# Reading a Minibinder Against Prefoldin Subunit Beta, Change by Change

The target is prefoldin subunit beta from Methanosphaera, possibly a single domain of it.

Target sequence: MPQNIQEQLNQFQQVQQQAQSIAMQKQTLTLQINESKKALDELSKTADDQDVYKTAGPLLIKTTKTDSEADLKDSIEMLEIRQKTIEKQEKRITGKLEELQKNLQEAMSQMKQ

Starting design, an 80-residue minibinder: DDELEEALMQLLRSLFQSVKIFAENVERLAERLERRRQNGDDDEDDDRILLQIIADDLKNIGSTIRFIIVILSFLASQSS

Folding the sequences together gives this model.
Amino acid sequence: MPQNIQEQLNQFQQVQQQAQSIAMQKQTLTLQINESKKALDELSKTADDQDVYKTAGPLLIKTTKTDSEADLKDSIEMLEIRQKTIEKQEKRITGKLEELQKNLQEAMSQMKQ
Amino acid sequence: DDELEEALMQLLRSLFQSVKIFAENVERLAERLERRRQNGDDDEDDDRILLQIIADDLKNIGSTIRFIIVILSFLASQSS
């Protein structure tokens, strides 16, 4: 097999593995953001004096609605920043895959002559 | 020749993993829809998010299949 096609196949496999990893990270972030937003929504429906608890490893620690809302909002903001970063990486890796597909098709067409 | 066959095998393994992830996400959707029917839990945003994830899984499968087709087309042309 020609060296040029071997190099492009190797590069494609590396980029494809990166694309799969990025897709999985995106799925995890999307689910985490949705879960945090649902928790914040449920918390907004509770009374201000209602007992609120959070987990800390094996412990359940009493906290307040106000502190919990602040913590959730901060977490959502951080996760959304990460989401923007992963979405940029996804666009970049998808564009690279399309380029590699075209280059591979061209290289294989030239071998048929 | 052995390198082209190894590349094809690696693409097939990647396709299998992508199909497995797709199937797992489809099962999640089916379970969520069954819980909604039984419990009346109604959160269309969760369904929409999961459908987006499934659509992304299908795009990854399609991309992998296209590369497999390119390699198979090349192999077919070499046999003539």

Every structure and every effect on binding described here comes from computer prediction, not from a laboratory test.

## 1. S18H

What happens when a small polar residue gives way to a larger aromatic one? The change is S18H, in the binder's helix 1. In the starting design, which is the first template, S18 hydrogen-bonds to the target's Q20.

Prediction: binding is unchanged, and S18 stays in the template. The model does not place H18 with confidence, so its contacts cannot be read. Histidine is polar too, but nothing here shows whether it replaces the serine's hydrogen bond.

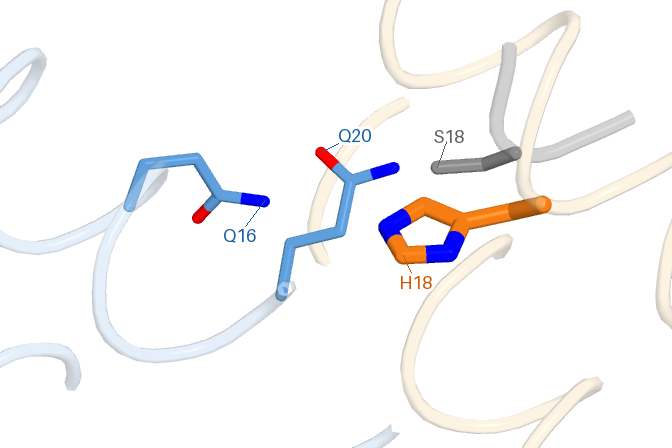
Close-up of S18H with the old side chain in gray, the new one in orange and the target's Q16 and Q20 in blue. Dashes in these pictures mark polar contacts in a single prediction; some don't hold up in repeat predictions, and the text doesn't count them.

## 2. S73D

Can a residue with no steady partner be given one? S73 lies late in the binder's helix 2 and makes no lasting contact with the target. The change is S73D, which swaps a neutral side chain for a negative one.

Prediction: binding is much stronger, and D73 joins the template. The new aspartate forms a salt bridge with the target's K112, and the binder's F74 now packs against that lysine as well. Two contacts disappear elsewhere: D56 with K26, and R66 with Q101. The likely reason for the gain is charge, since a negative side chain now meets a positive one.

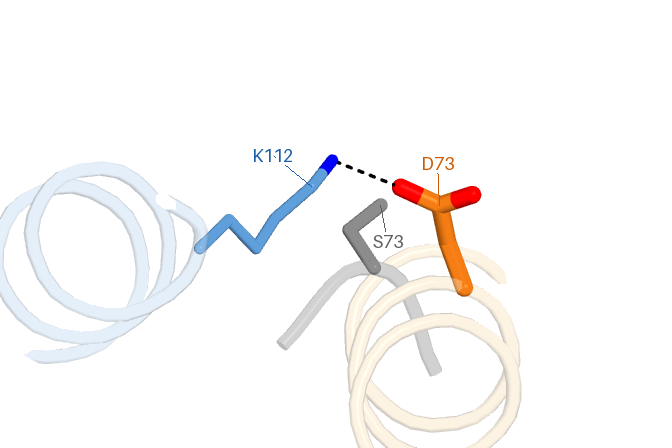
Close-up of S73D with the target's K112.

## 3. I21L

Does the shape of a greasy side chain matter if its size stays the same? I21, in helix 1 of the binder, packs against the target's M24. The change is I21L, one aliphatic residue for its isomer.

Prediction: binding is unchanged, so the template keeps I21. L21 leaves M24 and rests on the target's Q27 instead. The two side chains are equally large and similarly hydrophobic, which may be why one contact can stand in for the other.

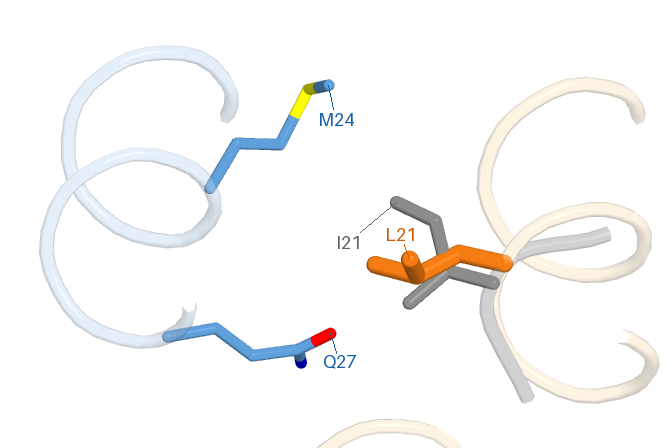
Close-up of I21L with the target's M24 and Q27.

## 4. F67M

Does this spot need an aromatic ring, or only something hydrophobic? F67, in the binder's helix 2, packs against F12, Q101 and L104 of the target. The change is F67M, which replaces the ring with a flexible chain.

Prediction: the calculation sees no difference, and F67 remains. M67 touches the same three target residues, although F74 of the binder loses its contact with K112. Methionine is also large and hydrophobic, so it can probably cover the same surface without a ring.

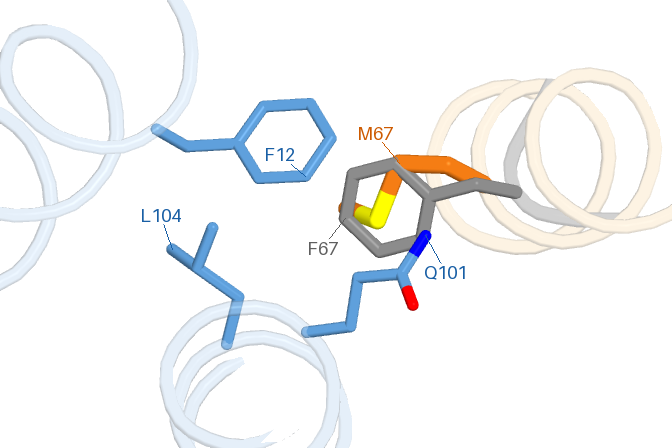
Close-up of F67M with the target's F12, Q101 and L104.

## 5. L4R, E6D, L50I

What if a charge replaces a greasy residue near the start of helix 1, with two milder changes alongside? The changes are L4R, E6D and L50I. L4 packs against M1 and L9 of the target, E6 only grazes Q13, and L50, in helix 2, has no steady target contact.

Prediction: binding is much weaker, and the template is kept as it was. None of the three new residues holds a steady contact, and the whole binder settles into a different pose. Putting a positive charge where leucine met hydrophobic neighbors is a plausible cause, but the three changes were made together and cannot be separated.

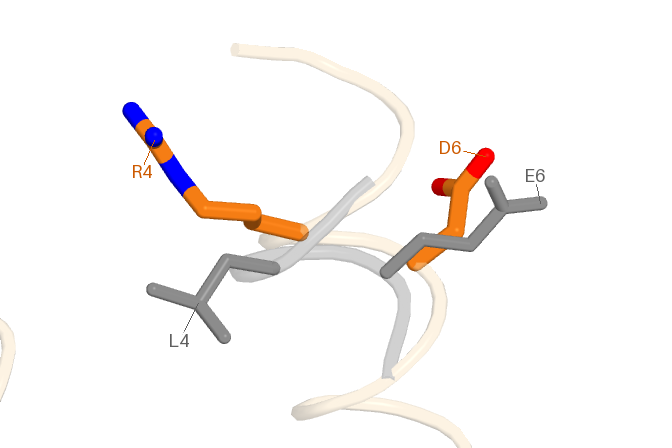
Close-up of L4R and E6D, with the old binder laid onto the new pose and no target residue close enough to be drawn.

## 6. I21V

Leucine has been tried at position 21, so what does a smaller side chain do there? The change is I21V. In the template, I21 packs against the target's M24.

Prediction: binding is reduced, and I21 stays. V21 still reaches M24, so the local contact survives. Farther away, F67 loses L104 and F74 loses K112, while D56 gains a salt bridge with K26. Valine is smaller than isoleucine and may fill this template's interface less well, though the contacts do not show how that would reach the distant residues.

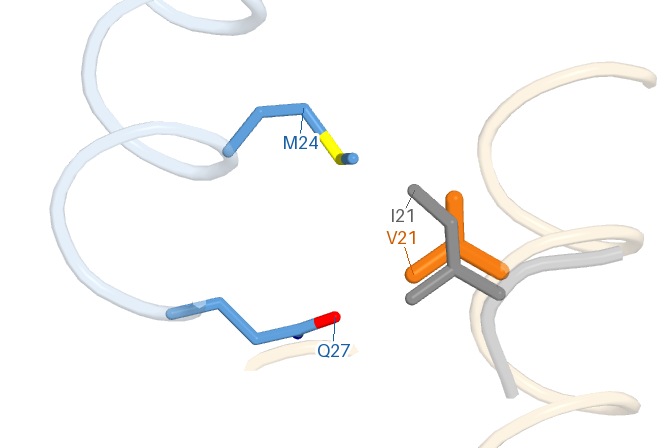
Close-up of I21V with the target's M24 and Q27.

## 7. Q10K

What does a positive charge do in a neutral, polar neighborhood? Q10, in the binder's helix 1, hydrogen-bonds to the backbone of the target's Q13 and to Q16, and packs against Q13 and Q17. The change is Q10K.

Prediction: the change is disfavored by the calculation, and Q10 is retained. K10 keeps only its packing against Q13. Elsewhere D56 gains a salt bridge with K26 and V70 gains L104, while F74 loses K112. The likely cost is the pair of hydrogen bonds, given up for a charge that finds no opposite partner here.

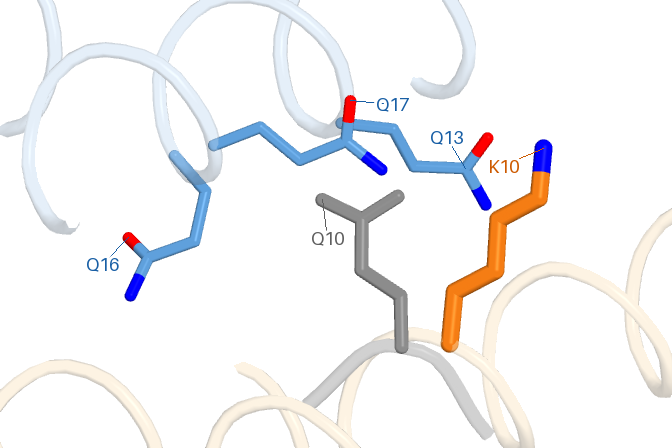
Close-up of Q10K with the target's Q13, Q16 and Q17.

## 8. A7T, Q10N, I53S

Can three contact residues all become small and polar at once? The changes are A7T, Q10N and I53S. A7 packs against the target's Q13, and Q10 makes the hydrogen bonds just described. I53, in helix 2, packs against Q27 and L31.

Prediction: binding is much weaker, and none of the three is carried forward. The model places none of the new side chains confidently, so their contacts cannot be compared with the old ones. Serine is smaller and more polar than isoleucine and would be expected to cover L31 poorly, but the loss belongs to the trio as a whole.

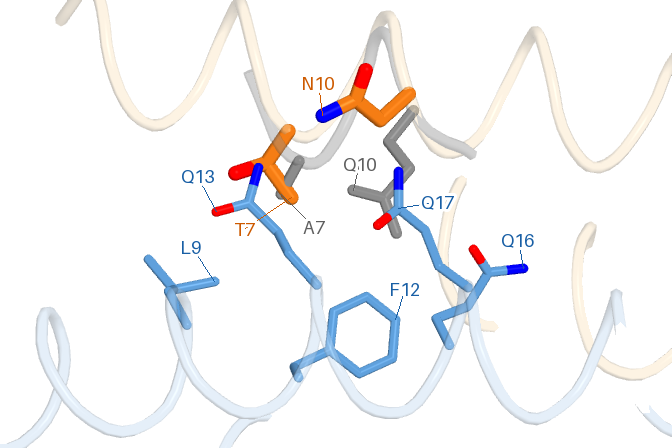
Close-up of A7T and Q10N, laid onto the earlier design's pose, with the target's L9, F12, Q13, Q16 and Q17.

## 9. E6Y, A7K, V70L

Do more contacts mean a better design? The changes are E6Y, A7K and V70L. E6 only brushes the target's Q13, A7 packs against that same residue, and V70, in helix 2, packs against Q105.

Prediction: binding is much weaker, and the template is untouched. Yet L70 reaches L104, Q105 and M108, and K7 hydrogen-bonds to the target's Q13 and to the binder's own N10-position neighbor, while Y6 finds no steady contact. D56 gains K26 and F74 loses K112. The contacts don't explain so large a drop, and no single change can be blamed.

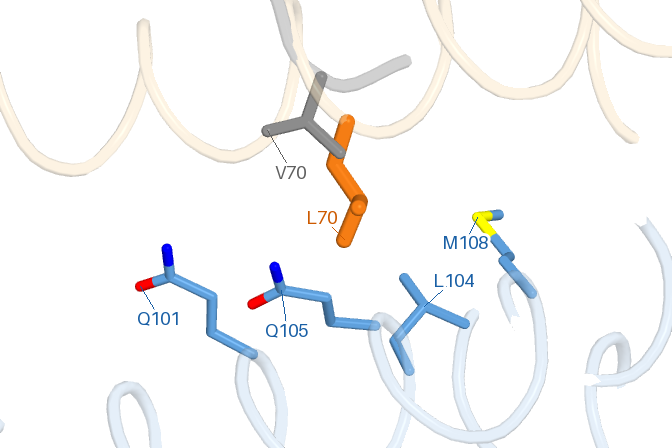
Close-up of V70L with the target's Q101, L104, Q105 and M108.

## 10. N25H, F67L, F74P

How much contact can be removed before the prediction moves? The changes are N25H, F67L and F74P. N25, in helix 1, hydrogen-bonds to the target's Q27. F67 packs against F12, Q101 and L104, and F74 against M108, M111 and K112.

Prediction: binding is unchanged, and the template stays in place. H25 and P74 have no steady contacts, but L67 keeps all of F67's and adds Q105 and M108. The binder also adopts a different pose. Hydrophobic contact at L67 may offset some of the losses, though the combination hides what each change does.

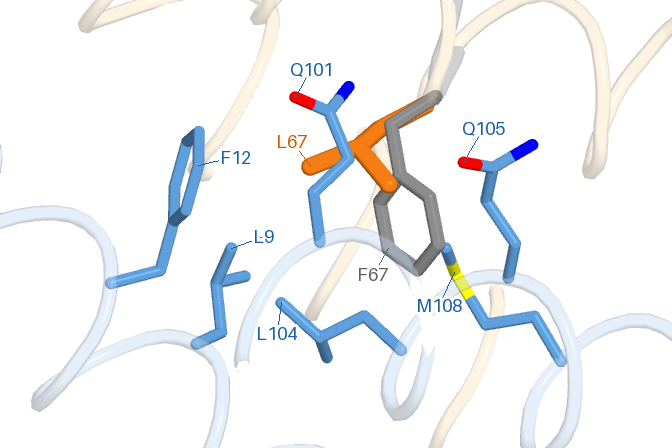
Close-up of F67L, with the old binder laid onto the new pose, and the target's L9, F12, Q101, L104, Q105 and M108.

## 11. S14Q

Would a longer polar side chain serve better than a short one? S14, in the binder's helix 1, hydrogen-bonds to the target's Q16 and Q20, and its backbone also bonds to Q20. The change is S14Q.

Prediction: binding is much weaker, so S14 stays. Q14 packs against Q16 but no longer touches Q20. Nearby contacts go too: E3 with Q6, I21 with M24 and N25 with Q27. D56 and F67 pick up contacts elsewhere. Losing the polar link to Q20 is a likely part of the cost.

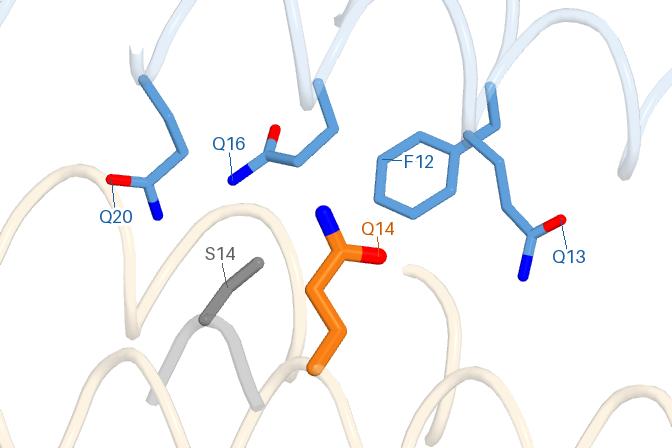
Close-up of S14Q with the target's F12, Q13, Q16 and Q20.

## 12. L11A, Q17G, S63R

Can a new contact on one helix make up for trimming the other? The changes are L11A and Q17G in helix 1, and S63R in helix 2. L11 packs against the target's F12 and Q16, while Q17 and S63 have only marginal contact, with Q20 and Q101.

Prediction: binding is unchanged, and the template remains the same. A11 hardly reaches Q13 and G17 touches nothing steadily, but R63 lies against L97. A7, D56 and F67 also gain contacts, though F67 gives up Q101. The gains may balance the smaller side chain at 11, but this variant cannot separate them.

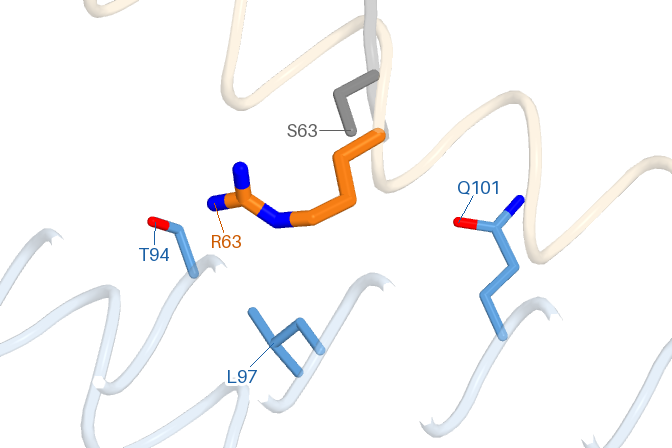
Close-up of S63R with the target's T94, L97 and Q101.

## 13. Q78P

Does a residue at the edge of the interface matter? Q78, near the end of the binder's helix 2, has only a faint contact with the target's M111. The change is Q78P.

Prediction: binding is weaker, and Q78 is kept. P78 has no steady contact, even though S77 gains a hydrogen bond to K112 and D56 a salt bridge with K26. The contacts alone do not account for the result. Proline often disturbs helices, which is one possible reason.

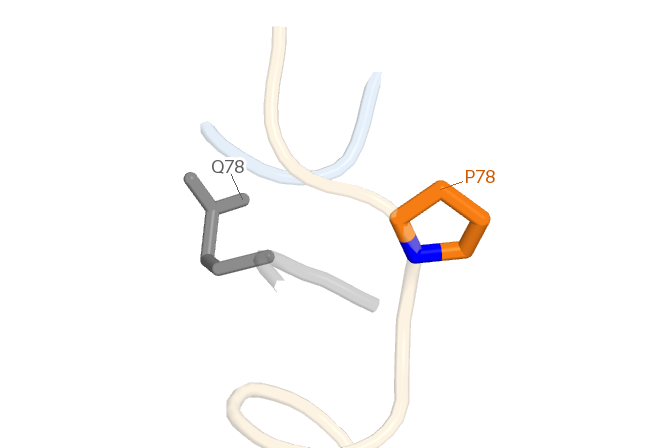
Close-up of Q78P, with the old binder laid onto the new pose and no target residue close enough to be drawn.

## 14. Q10E, L11F, S14L

What if one face of helix 1 gains both a charge and more hydrophobic bulk? The changes are Q10E, L11F and S14L. In the template, Q10 bonds to Q13 and Q16, L11 packs against F12 and Q16, and S14 bonds to Q16 and Q20.

Prediction: binding is reduced, and all three changes are dropped. F11 adds Q13 to its contacts, and L14 packs against Q16, Q17 and Q20 while keeping its backbone bond to Q20. E10, however, retains only packing against Q13. Its lost hydrogen bonds may contribute, but the changes came together, and N25 and F74 also lose contacts.

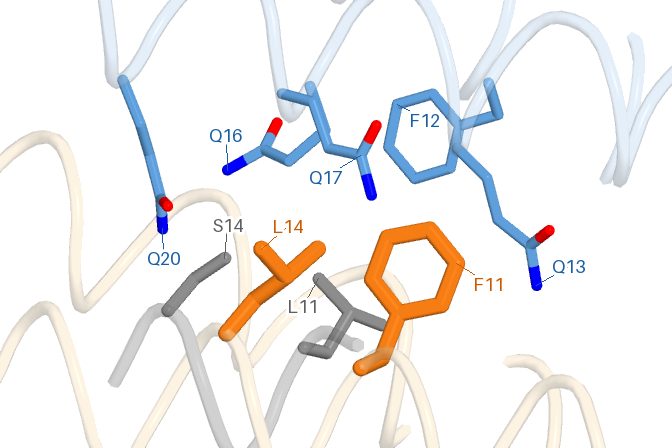
Close-up of S14L and L11F with the target's F12, Q13, Q16, Q17 and Q20.

## 15. D46T

Is a salt bridge always worth keeping? D46, at the start of the binder's helix 2, forms one with the target's K38 and also hydrogen-bonds to N34. The change is D46T, which removes the negative charge.

Prediction: binding is stronger, and T46 joins D73 in the template. T46 keeps the hydrogen bond to N34 but loses K38. Q17 gains a hydrogen bond to Q20, and F67 gains M108. Since D46 sits in a run of acidic binder residues, removing one charge may ease their mutual repulsion.

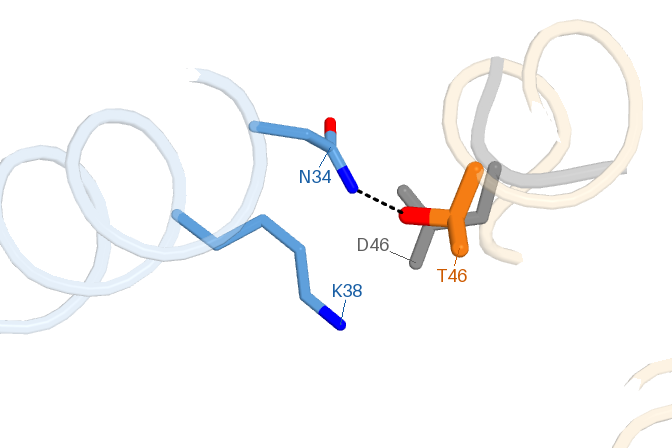
Close-up of D46T with the target's N34 and K38.

## 16. S14Y

Glutamine and leucine have been tried at position 14, so what does an aromatic ring do? The change is S14Y. S14 still bonds to Q16 and Q20 in the template.

Prediction: binding is unchanged, and the serine stays. Y14 trades those hydrogen bonds for packing against the same two residues. I21 and I49 gain contacts, while L4 loses L9 and Q10 loses its bond to Q13. Unlike Q14, the large aromatic side chain keeps hold of Q20, which may help explain the different outcome.

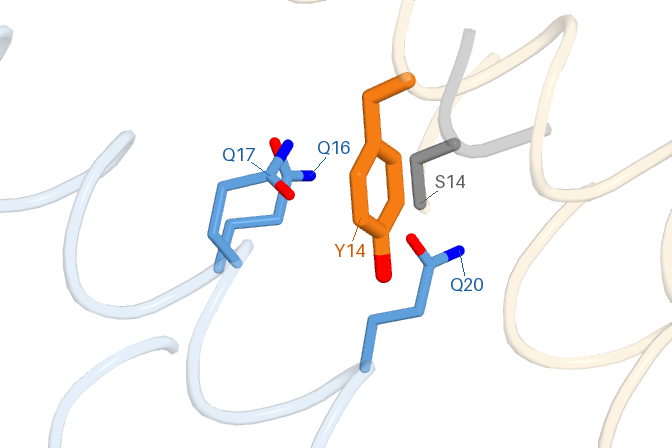
Close-up of S14Y with the target's Q16, Q17 and Q20.

## 17. Q78I

Would a greasy residue do better at the helix's end? Q78 makes only slight contact with M111 and K112. The change is Q78I.

Prediction: binding is unchanged, and Q78 remains. I78 has no steady target contact. Q17 loses Q20 and F67 loses M108, but R32 no longer sits near the like-charged K38. Q78's contact was faint to begin with, so little may depend on it.

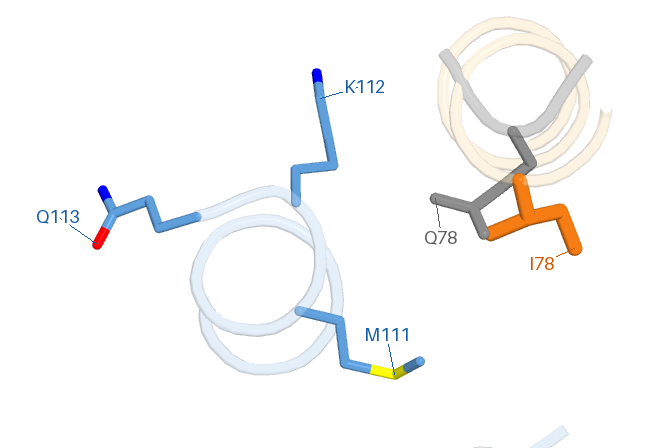
Close-up of Q78I with the target's M111, K112 and Q113.

## 18. I21V, F22Y, E31Q

What happens when V21 returns with company? The changes are I21V, F22Y and E31Q, all in helix 1. I21 packs against the target's M24, while F22 and E31 have no steady target contact.

Prediction: binding is stronger, and all three changes enter the template. The pose shifts: V21 now meets Q20, and Y22 packs against Q20 and M24. L4 reaches M111, L8 reaches L9 and L11 reaches Q13, while A7 and Q10 lose their contacts with Q13. Y22's large aromatic side chain may take over the contact with M24, but the credit belongs to the set.

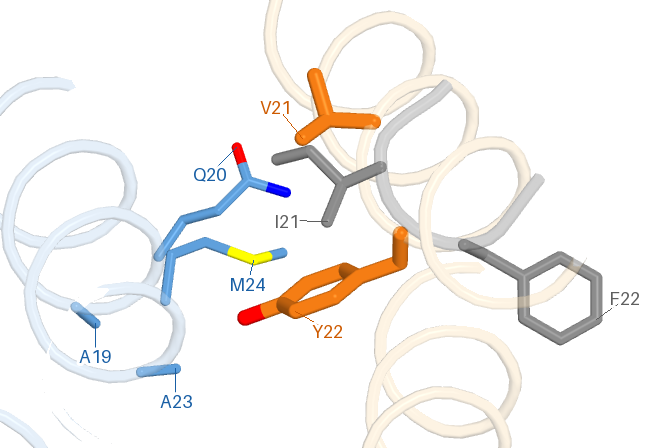
Close-up of I21V and F22Y, with the old binder laid onto the new pose, and the target's A19, Q20, A23 and M24.

## The final design

The best design overall carries S73D, D46T, I21V, F22Y and E31Q, and its predicted binding is much stronger than the starting design's.

Final sequence: DDELEEALMQLLRSLFQSVKVYAENVERLAQRLERRRQNGDDDEDTDRILLQIIADDLKNIGSTIRFIIVILDFLASQSS

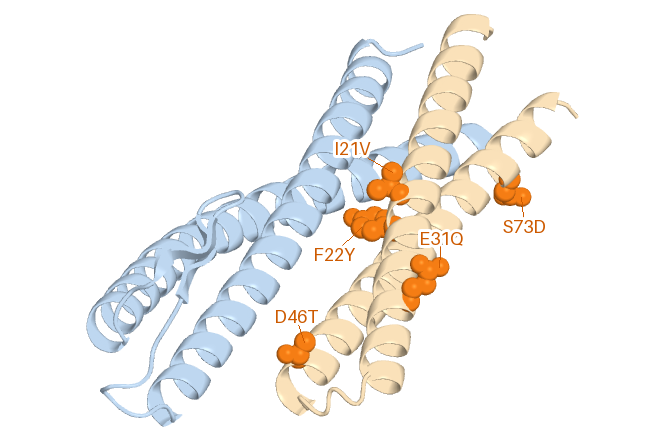
The whole final complex, with the target in pale blue, the binder in pale orange and the side chains that differ from the start as orange spheres.

## What this target wants from a binder

The predictions favor a negative side chain at binder position 73, facing the target's K112. This is the clearest single lesson. Charge is not always better, though: at 46, a threonine that keeps its bond to N34 is favored over aspartate, and in the final model D43 and D45 pair with K38 instead.

Position 67 calls for a large hydrophobic residue to cover F12, Q101 and L104. Phenylalanine and methionine are predicted to serve equally well, and leucine was tolerated in a combination. Hydrophobic residues at 4 and 53 also line the final interface, and variants that put polar or charged residues there fared much worse, though always alongside other changes.

On helix 1, position 14 should keep its hold on Q20. Serine and tyrosine are predicted to be equivalent, while glutamine is strongly disfavored. At 10, lysine is disfavored, and neither glutamate nor asparagine helped in combination. At 21, leucine matches isoleucine, whereas valine is favored only together with Y22 and Q31.

Avoid proline at 78, where isoleucine changes nothing. Above all, don't judge a design by its number of contacts: some variants gained them and were still predicted to bind more weakly.